# Side-chain replacements in a minibinder for β-ketoadipate enol-lactone hydrolase

The target is β-ketoadipate enol-lactone hydrolase from Burkholderiaceae.

Target sequence: MSPKEGAMMTSANVAQVNGVGIEYVEQGDGLPLVFVHGYISDHRVWDYQRHIFSAHNRFIAPSQRYFGTRPWPDSGKGFSPSTHVEDLAALIRKLDVAPAHVVGWSYGAALALALAVRHPDCVRSVFAYEPGVTTFVENPLDARIVTEDRNDMVSAALALKNRGDTASAICAVFDHANGSTGLFDALPNTLRSIFLDNARTVPLMFGEAEPLSISRADLARINVPVVMARGKLSRPLYRIATDTAHGCIPTSRLVVIPNAMHAAPILMPTRFNQVLLDHLAALGIA

Starting binder sequence: MRTKEELEILLFAMFFAIFALLEQMGKPVEYKSYIDENDEFHFKAGKRDFSAEEFLDLLKEVLPDFDFDDPDNDFFGFSDDELDRIYDRFQ

Here is the predicted structure of the unmutated complex.
Amino acid sequence: MSPKEGAMMTSANVAQVNGVGIEYVEQGDGLPLVFVHGYISDHRVWDYQRHIFSAHNRFIAPSQRYFGTRPWPDSGKGFSPSTHVEDLAALIRKLDVAPAHVVGWSYGAALALALAVRHPDCVRSVFAYEPGVTTFVENPLDARIVTEDRNDMVSAALALKNRGDTASAICAVFDHANGSTGLFDALPNTLRSIFLDNARTVPLMFGEAEPLSISRADLARINVPVVMARGKLSRPLYRIATDTAHGCIPTSRLVVIPNAMHAAPILMPTRFNQVLLDHLAALGIA
Amino acid sequence: MRTKEELEILLFAMFFAIFALLEQMGKPVEYKSYIDENDEFHFKAGKRDFSAEEFLDLLKEVLPDFDFDDPDNDFFGFSDDELDRIYDRFQ
């Protein structure tokens, strides 16, 4: 039995930043790696990465404001990409790990890029898996494809959310993101519960928060190493966003993972982890 | 080698990759998965309903060189011929 699978309770780590408590898991020693989860999830989505990267690195994964299982500090009024970026920057500074290597998935990948733009002193490199932001997509055909793909996902989820069926809305978003039917319901209970535990964030996703905006000029100013990564089988939304962001970031590389789709971090963790290890090795940090 | 959970995750990854690839070949298939009352996973594809064991047996037949017991191996792939053989089994 590995130490991580025993009956040992991981003590809650909570950092006070920007007037709120942010839960995070920290494990291992060495190079600080900060893992940023996406929508409708929390730090637990990184458990397959925690096992590998804590062996030789200082693994850090927060549950961002409103995500996870802790009581909210208010009714959700601070839910926005700007709040999350500022919380990440404050956490990185509070833990004295600036500049950090930042790994993001989906919404978290978009936040990692935004963090590099807005707080470059906090970021040493970015590994961005399939960012959920497209404001830099200006080619008219690509923009139409991305808009249609996002609208398909949003329509299905919004209808279910409006009926009060947030569990089915989560299922619809997860399945659409992965180009699949029945995938969410087939996940092990431990993985499904992570997303279902975050059901209370679903109304906030459709609320009045200002959307994340990253311009082509913003991306062009990033001067740290970046890997933009995606699945070969990923939906047009993620493929176009990832490839376009790579084209805008002069210090970036593009990695396409064979036979992978949006949920590669949890469905193909060995392959995902190898791509991340290659990124770190290329930086010559060990 | 692989735990039951690790194998199930691999089977799900392969299952959904197959349908994405078949769709790209112009051969879409209706599919879903579920858990029966005995807590066993099933993979429905086209007209067939495979238990997890039956689906694994199909994959072993089509990919005889893939090591399903190695927990560090999720580097699977499918040729067009392998996909056509799988598609035929869904009929």
């Amino acid at each position: 039995m590995s130490p991580k699978e025993g009956a040992m309770m991981t003590s809650a780590n909570v950092a006070q930043v920007n007037g709120v408590g942010i839960e995070y898991v920290e494990q291992g020693d060495g190079l600080p790696l900060v893992f940023v989860h996406g929508y409708i999830s929390d730090h637990r989505v990184w458990d397959y990465q925690r096992h590998i990267f804590s062996a030789h690195n200082r693994f850090i994964a927060p549950s961002q404001r409103y995500f996870g299982t802790r009581p909210w500090p208010d009714s959700g009024k601070g839910f926005s990409p700007s709040t999350h970026v500022e919380d990440l920057a404050a956490l990185i500074r509070k833990l004295d790990v600036a500049p950090a290597h930042v790994v993001g998935w989906s919404y978290g990948a978009a936040l990692a890029l935004a963090l590099a733009v807005r707080h470059p002193d906090c970021v040493r490199s970015v590994f961005a898996y399939e960012p959920g932001v497209t404001t830099f997509v200006e080619n008219p055909l690509d923009a139409r494809i991305v808009t249609e793909d996002r609208n398909d996902m949003v329509s299905a989820a919004l209808a279910l959310k409006n009926r009060g069926d947030t569990a089915s809305a989560i299922c619809a978003v997860f399945d659409h993101a992965n180009g699949s039917t029945g995938l969410f319901d087939a996940l092990p209970n431990t993985l499904r519960s992570i997303f279902l535990d975050n059901a209370r964030t679903v109304p906030l996703m459709f609320g009045e928060a200002e959307p994340l905006s990253i311009s082509r000029a913003d991306l062009a100013r990033i001067n740290v190493p970046v890997v933009m990564a995606r699945g070969k089988l990923s939906r047009p939304l993620y493929r176009i966003a990832t490839d376009t962001a790579h084209g805008c970031i002069p210090t970036s590389r593009l990695v396409v993972i064979p036979n992978a789709m949006h949920a590669a971090p949890i469905l193909m963790p060995t392959r995902f982890n190898q791509v991340l290890l290659d990124h770190l090795a290329a930086l010559g940090i060990a | 080698m692989r735990t039951k959970e690790e194998l199930e995750i691999l089977l799900f990854a392969m299952f959904f990759a197959i349908f994405a690839l078949l769709e790209q070949m112009g051969k879409p298939v209706e599919y879903k998965s579920y858990i029966d009352e005995n807590d066993e996973f099933h993979f429905k594809a086209g007209k067939r309903d495979f238990s997890a064991e039956e689906f694994l047996d199909l994959l072993k037949e089509v990919l005889p060189d893939f090591d399903f017991d190695d927990p560090d191996n999720d580097f699977f792939g499918f040729s067009d011929d392998e996909l056509d053989r799988i598609y035929d089994r869904f009929q």

Every structure and binding effect described here is predicted by computer rather than measured.

## Step 1: p.Phe16Lys + p.Pro71Ser

Phe16, in the binder's first helix, rests against target Ser180 and Leu183, while binder loop residue Pro71 grazes target Thr270. Do these replacements give the target a stronger partner than the starting design?

Result: No, a far weaker one is predicted, with no reliable placement on the target. A positive charge may sit poorly beside target Leu183, or losing proline may loosen the loop. The starting sequence remains the working design.

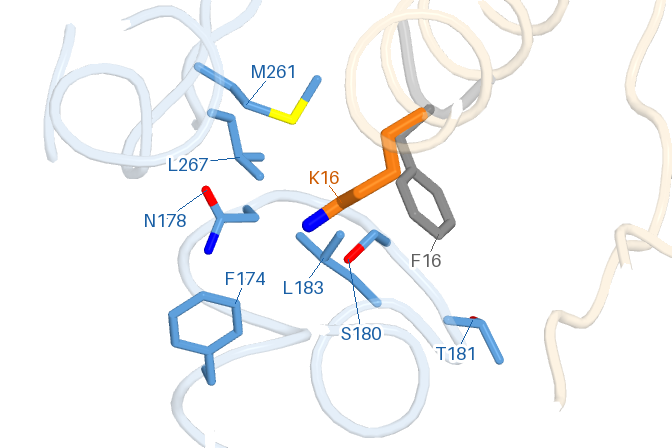
p.Phe16Lys overlaid on the earlier pose near target Ser180, Leu183 and Met261, with the old side chain gray, the new one orange and target residues blue. Here and below, any dashes link polar atoms that lie close in one sampled model; a bond that most other predictions lack is treated as absent in the text.

## Step 2: p.Ser33Glu + p.Phe75Tyr

Ser33, in the binder's first strand, hydrogen-bonds to the backbone of target Gly182. Binder loop residue Phe75 lies against target Arg271 and bonds to it through its own backbone. Is there any binding benefit from this pair?

Result: None; it is a large predicted liability. No dependable complex emerges, so contacts cannot explain the loss. Glutamate may be unwelcome near target Asp185, but tyrosine could also contribute. Neither is kept.

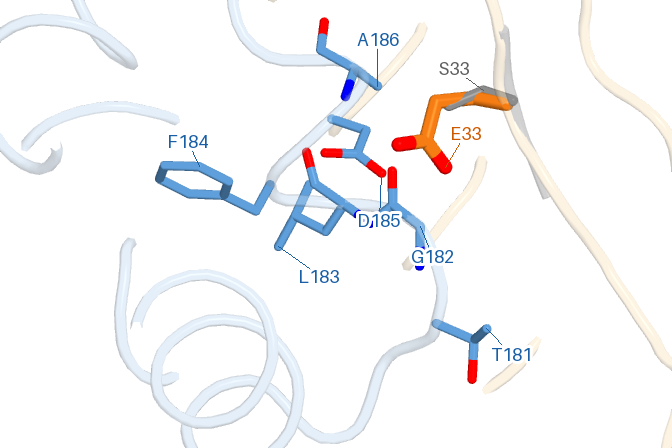
p.Ser33Glu overlaid on the earlier pose near target Gly182, Leu183 and Asp185.

## Step 3: p.Phe16Val + p.Phe75Asp

Binder Phe16 meets target Ser180 and Leu183, and binder Phe75 meets target Arg271. Does replacing both rings make a weaker binder?

Result: Yes, a weaker binder is predicted. Binder Val16 touches target Ser180 and Met261, while binder Asp75 stays against target Arg271 but loses the backbone hydrogen bond. Either change could be responsible, and the working design stands.

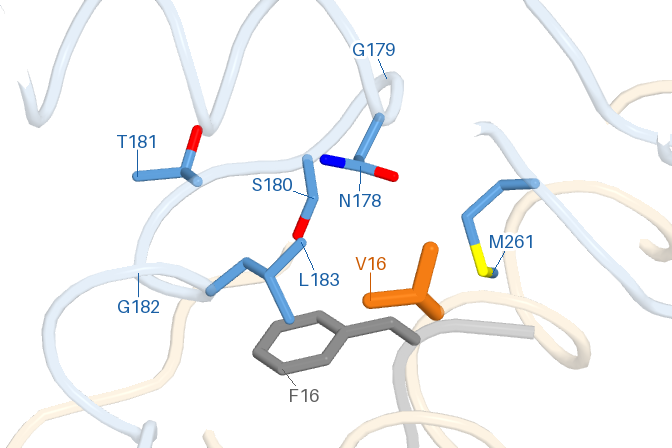
p.Phe16Val beside target Ser180, Leu183 and Met261.

## Step 4: p.Phe19Glu + p.Phe41Leu

Phe19, in the binder's first helix, has no lasting target contact. Phe41, in its second strand, leans on target Ala186. With these replacements, is binding tightened or loosened?

Result: Greatly tightened, by the look of the prediction. Binder Glu19 only brushes target Gly179 and Ser180, and binder Leu41 hardly reaches target Ala186. Elsewhere, binder Phe12 gains target Leu187, and binder Phe16 shifts from target Ser180 and Leu183 to Asn178 and Gly179. Removing bulk may let the helix settle differently, though neither replacement can take sole credit. Both enter the working design.

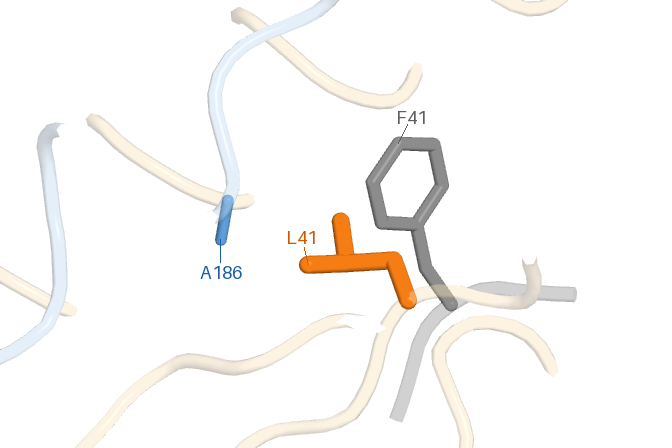
p.Phe41Leu beside target Ala186.

## Step 5: p.Phe12Met

Phe12, in the binder's first helix, covers a nonpolar patch formed by target Leu183, Ala186 and Leu187. Is methionine here harmful or helpful to the complex?

Result: Helpful, by a large predicted margin. Binder Met12 touches the same residues, so a change of partners does not explain the gain. Its flexible, nonpolar chain probably fits the patch better than a rigid ring. Binder Phe16 also regains target Ser180, and binder Phe75 reaches target Gln274. The replacement is carried forward.

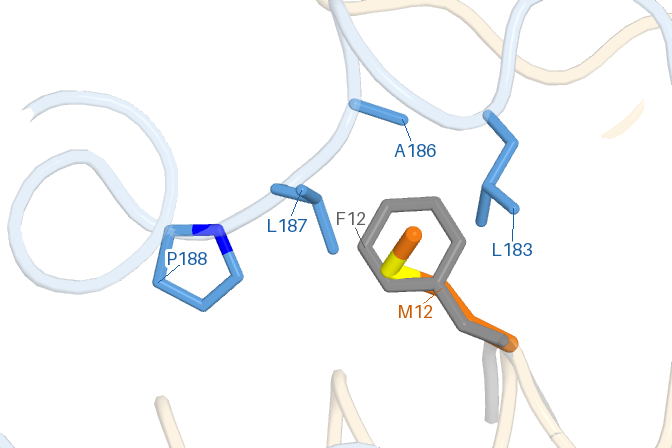
p.Phe12Met among target Leu183, Ala186, Leu187 and Pro188.

## Step 6: p.Phe16Ser + p.Ile35Arg

Binder Phe16 now contacts target Ser180, Leu183 and Met261. Ile35, in the binder's first strand, rests on target Ala186. Claim: this variant binds better than the working design. Agree or disagree?

Result: Agree, it is predicted to bind better. Binder Ser16 hydrogen-bonds to target Ser180 and still touches Met261. Binder Arg35 stays against target Ala186 and adds a hydrogen bond to its backbone. Supplying partners for these polar groups plausibly helps, although the contributions cannot be separated. Both replacements are kept.

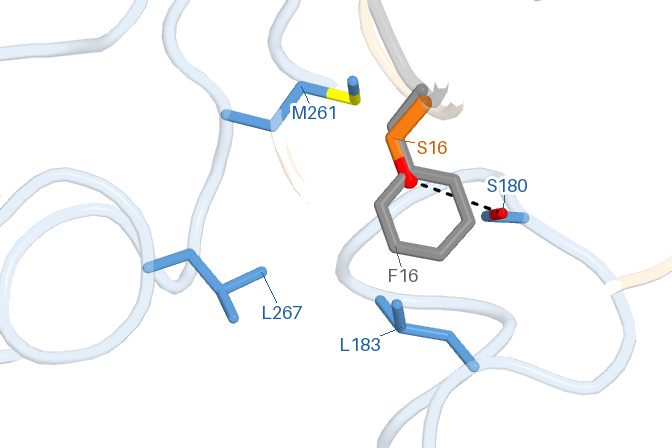
p.Phe16Ser near target Ser180, Leu183 and Met261.

## Step 7: p.Phe75Asp

In the binder's loop, Phe75 now lies along target Thr270, Arg271 and Gln274. Does aspartate here give the target a stronger partner?

Result: No, an equivalent one is predicted. Binder Asp75 retains only target Arg271, while binder Glu19 settles against target Ser180. The ring appears dispensable, which points toward valine as the trouble in step 3, albeit in a different background. The working design keeps Phe75.

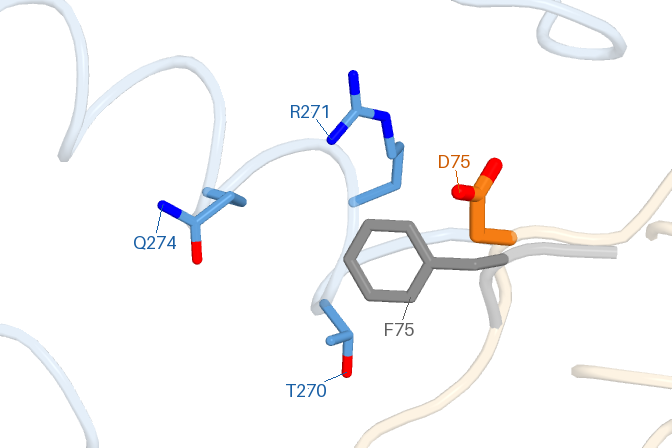
p.Phe75Asp beside target Thr270, Arg271 and Gln274.

## Step 8: p.Arg35Tyr + p.Phe76Gln

Binder Arg35 touches target Ala186 and bonds to its backbone. Binder loop residue Phe76 nestles against target Asn259 and Met268, with its backbone hydrogen-bonded to the asparagine. Does binding benefit from these replacements?

Result: No, they are a large computed liability. Binder Tyr35 reproduces the arginine's contacts, whereas binder Gln76 keeps the backbone bond but loses the packing. Nearby, binder Asp74 gives up target Met268 and its bonds to the target backbone, forming a salt bridge with target Arg271 instead. Losing the ring that seats this loop seems the likelier cause. Both replacements are dropped.

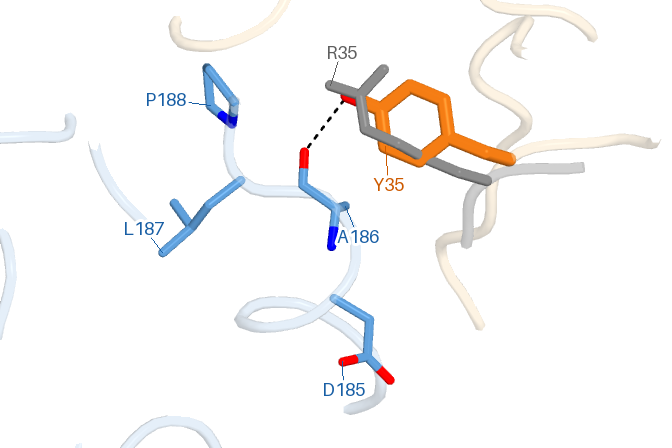
p.Arg35Tyr near target Asp185, Ala186 and Pro188.

## Step 9: p.Gln24Ser + p.Asp74Ile

Gln24, in the binder's first helix, skims target Leu233. Binder Asp74 touches target Met268 and Thr270 and hydrogen-bonds to the backbone of target Thr270 and Arg271. Does this pair weaken the binder?

Result: Yes, a much weaker binder is expected. Binder Ser24 has no persistent contact, Ile74 makes only glancing ones, and neighboring Phe75 leaves target Thr270, Arg271 and Gln274 for Asn259. An isoleucine side chain cannot accept hydrogen bonds, which probably costs the loop its anchor. The working design is unchanged.

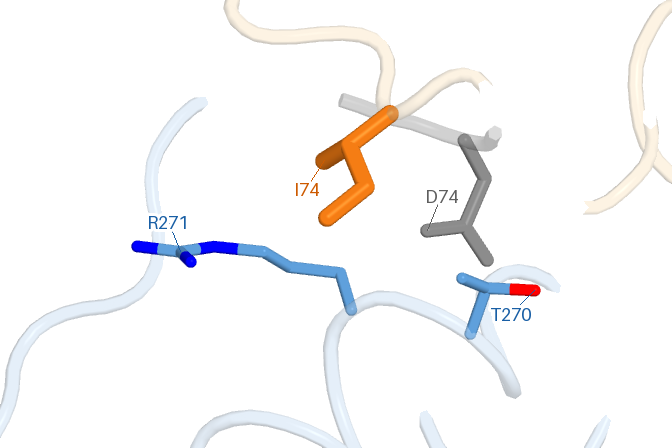
p.Asp74Ile near target Thr270 and Arg271, with the old binder overlaid on the new pose.

## Step 10: p.Ile9Asn + p.Gln24Ile

Ile9, in the binder's first helix, sits among target Pro188, Leu191 and Leu267. Binder Gln24 just reaches target Leu233. Do these replacements tighten or loosen binding?

Result: Binding looks greatly loosened in the prediction, which yields no trustworthy bound arrangement. A polar amide in a hydrophobic patch is a plausible cause, though an effect from binder Ile24 cannot be excluded. Neither is adopted.

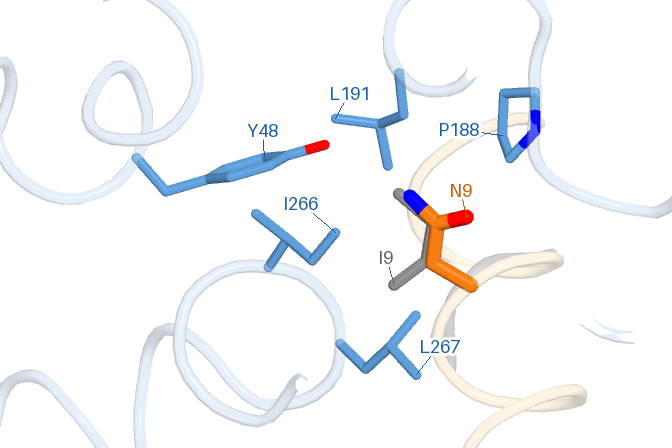
p.Ile9Asn overlaid on the earlier pose among target Pro188, Leu191 and Leu267.

## Step 11: p.Ser33Met

Binder Ser33 now shares a backbone-to-backbone hydrogen bond with target Thr181. Is methionine harmful or helpful here?

Result: Neither; it is modelled as roughly neutral. Binder Met33 keeps that bond and adds contact with target Leu183, while binder Glu19 loses its hydrogen bond to target Ser180. A backbone interaction may tolerate a different uncharged side chain. The working design retains Ser33.

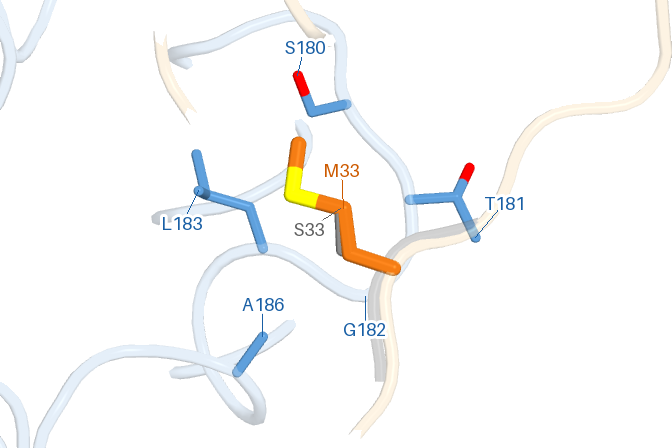
p.Ser33Met near target Ser180, Thr181 and Leu183.

## Step 12: p.Ala17Asn + p.Gln24Gly

Ala17, in the binder's first helix, lightly touches target Leu233, Asn259 and Met261, and binder Gln24 grazes the same leucine. Claim: this variant outperforms the working design. Agree or disagree?

Result: Disagree; it is predicted to bind worse. Binder Asn17 presses against target Leu233 and Asn259 and bonds to the latter's backbone, while binder Gly24 makes no lasting contact. Binder Asp74 loses its hydrogen bonds to the target backbone. The larger asparagine may displace the loop, or glycine may destabilize the helix. Both are set aside.

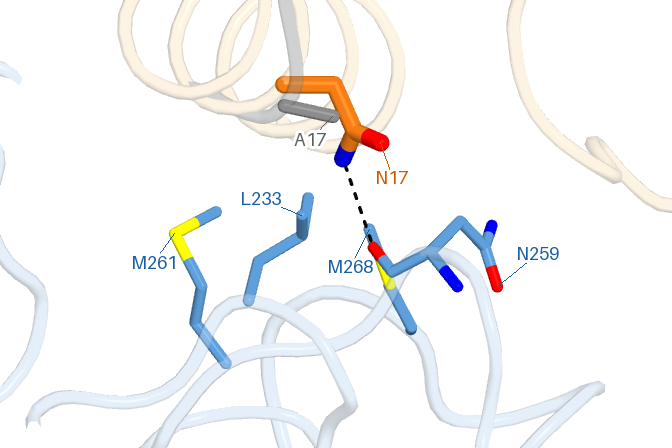
p.Ala17Asn among target Leu233, Asn259 and Met261.

## Step 13: p.Ser16Arg + p.Ala17Leu

Binder Ser16 hydrogen-bonds to target Ser180 and touches Met261. Binder Ala17 sits just within reach of target Leu233, Asn259 and Met261. Do larger side chains give the target a stronger partner?

Result: No, a weaker one is computed. Binder Arg16 bonds to the backbone of target Asn178 and Gly179, and binder Leu17 meets target Asn259. However, binder Leu21 loses target Leu233, and binder Ser33 loses its bond to target Thr181. The added bulk may push neighboring contacts apart. The working design stands.

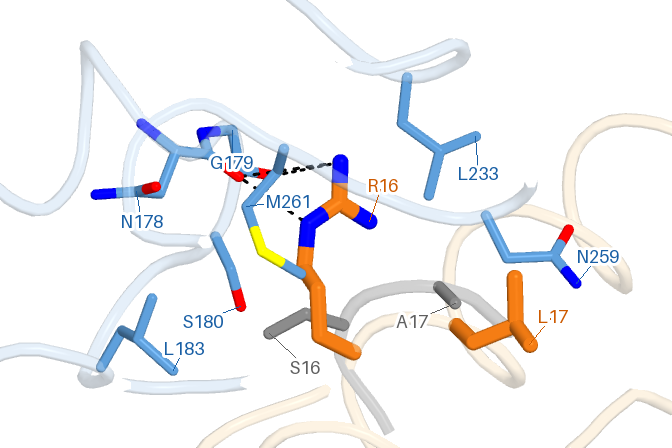
p.Ser16Arg + p.Ala17Leu near target Asn178, Gly179, Ser180 and Asn259.

## Step 14: p.Glu8Asp + p.Tyr34Gln

Glu8, in the binder's first helix, and Tyr34, in its first strand, brush target Pro188 and Ala186, respectively. Is there any binding benefit from replacing them?

Result: No predicted benefit, and no harm. Binder Asp8 has no stable contact, binder Gln34 still skims target Ala186, and binder Leu41 now rests on that alanine. Both replaced positions seem peripheral. Neither replacement is carried forward.

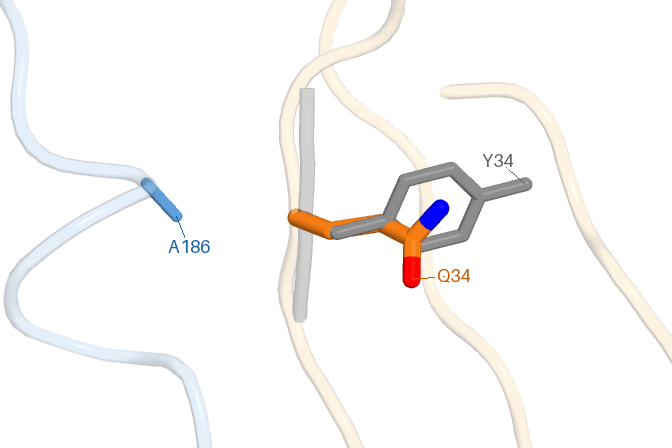
p.Tyr34Gln beside target Ala186.

## Step 15: p.Glu19Met

Binder Glu19 now hydrogen-bonds to target Ser180. Does methionine make this a weaker binder?

Result: Not weaker, just equivalent in the prediction. Binder Met19 has no regular target partner, but binder Tyr31 gains contact with target Ser180 and bonds to the backbone of target Gly179 and Thr181, perhaps compensating. The gain in step 4 therefore may not depend on glutamate's charge. Glu19 stays in the working design.

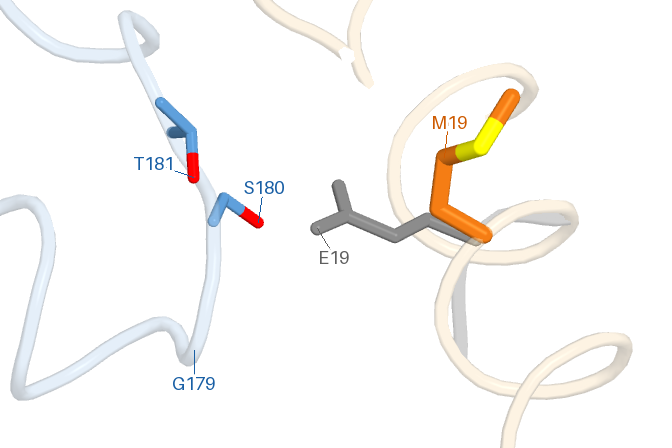
p.Glu19Met near target Gly179, Ser180 and Thr181.

## The best design and what the target favors

The best predicted binder is the design from step 6, which ranks far above the start and carries p.Phe12Met + p.Phe16Ser + p.Phe19Glu + p.Ile35Arg + p.Phe41Leu.

Final binder sequence: MRTKEELEILLMAMFSAIEALLEQMGKPVEYKSYRDENDELHFKAGKRDFSAEEFLDLLKEVLPDFDFDDPDNDFFGFSDDELDRIYDRFQ

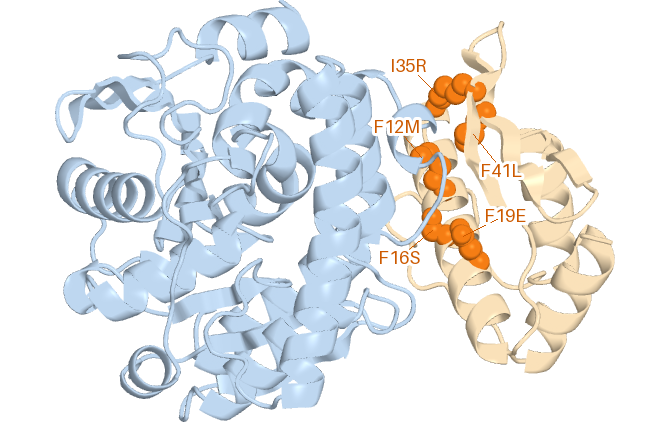
The final complex, with the target pale blue, the binder pale orange and side chains that differ from the start as orange spheres.

The predictions favor nonpolar side chains where the binder's first helix meets hydrophobic surface: Ile9 against target Pro188, Leu191 and Leu267, and Met12 against target Leu183, Ala186 and Leu187. Methionine over phenylalanine at position 12 is the only gain traced to a single replacement, so preferences drawn from paired replacements are less certain.

Farther along, the models favor small residues at binder positions 16 and 17, with Ser16 bonding to target Ser180 and binder Ala20 and Leu21 resting on target Leu233. Binder Arg35 supplies a hydrogen bond to the backbone of target Ala186. The binder's loop appears to need a hydrogen-bond acceptor, Asp74, for the backbone of target Thr270 and Arg271, and a nonpolar ring, Phe76, against target Asn259 and Met268.

Binder positions 8, 19, 33, 34 and 75 each tolerate at least one alternative. The predictions argue against keeping both phenylalanines at binder positions 19 and 41, a polar residue at 9, long positive side chains at 16, extra bulk at 17 and possibly glutamate at 33. They also disfavor new contacts that come at the expense of the loop's hydrogen bonds to the target backbone.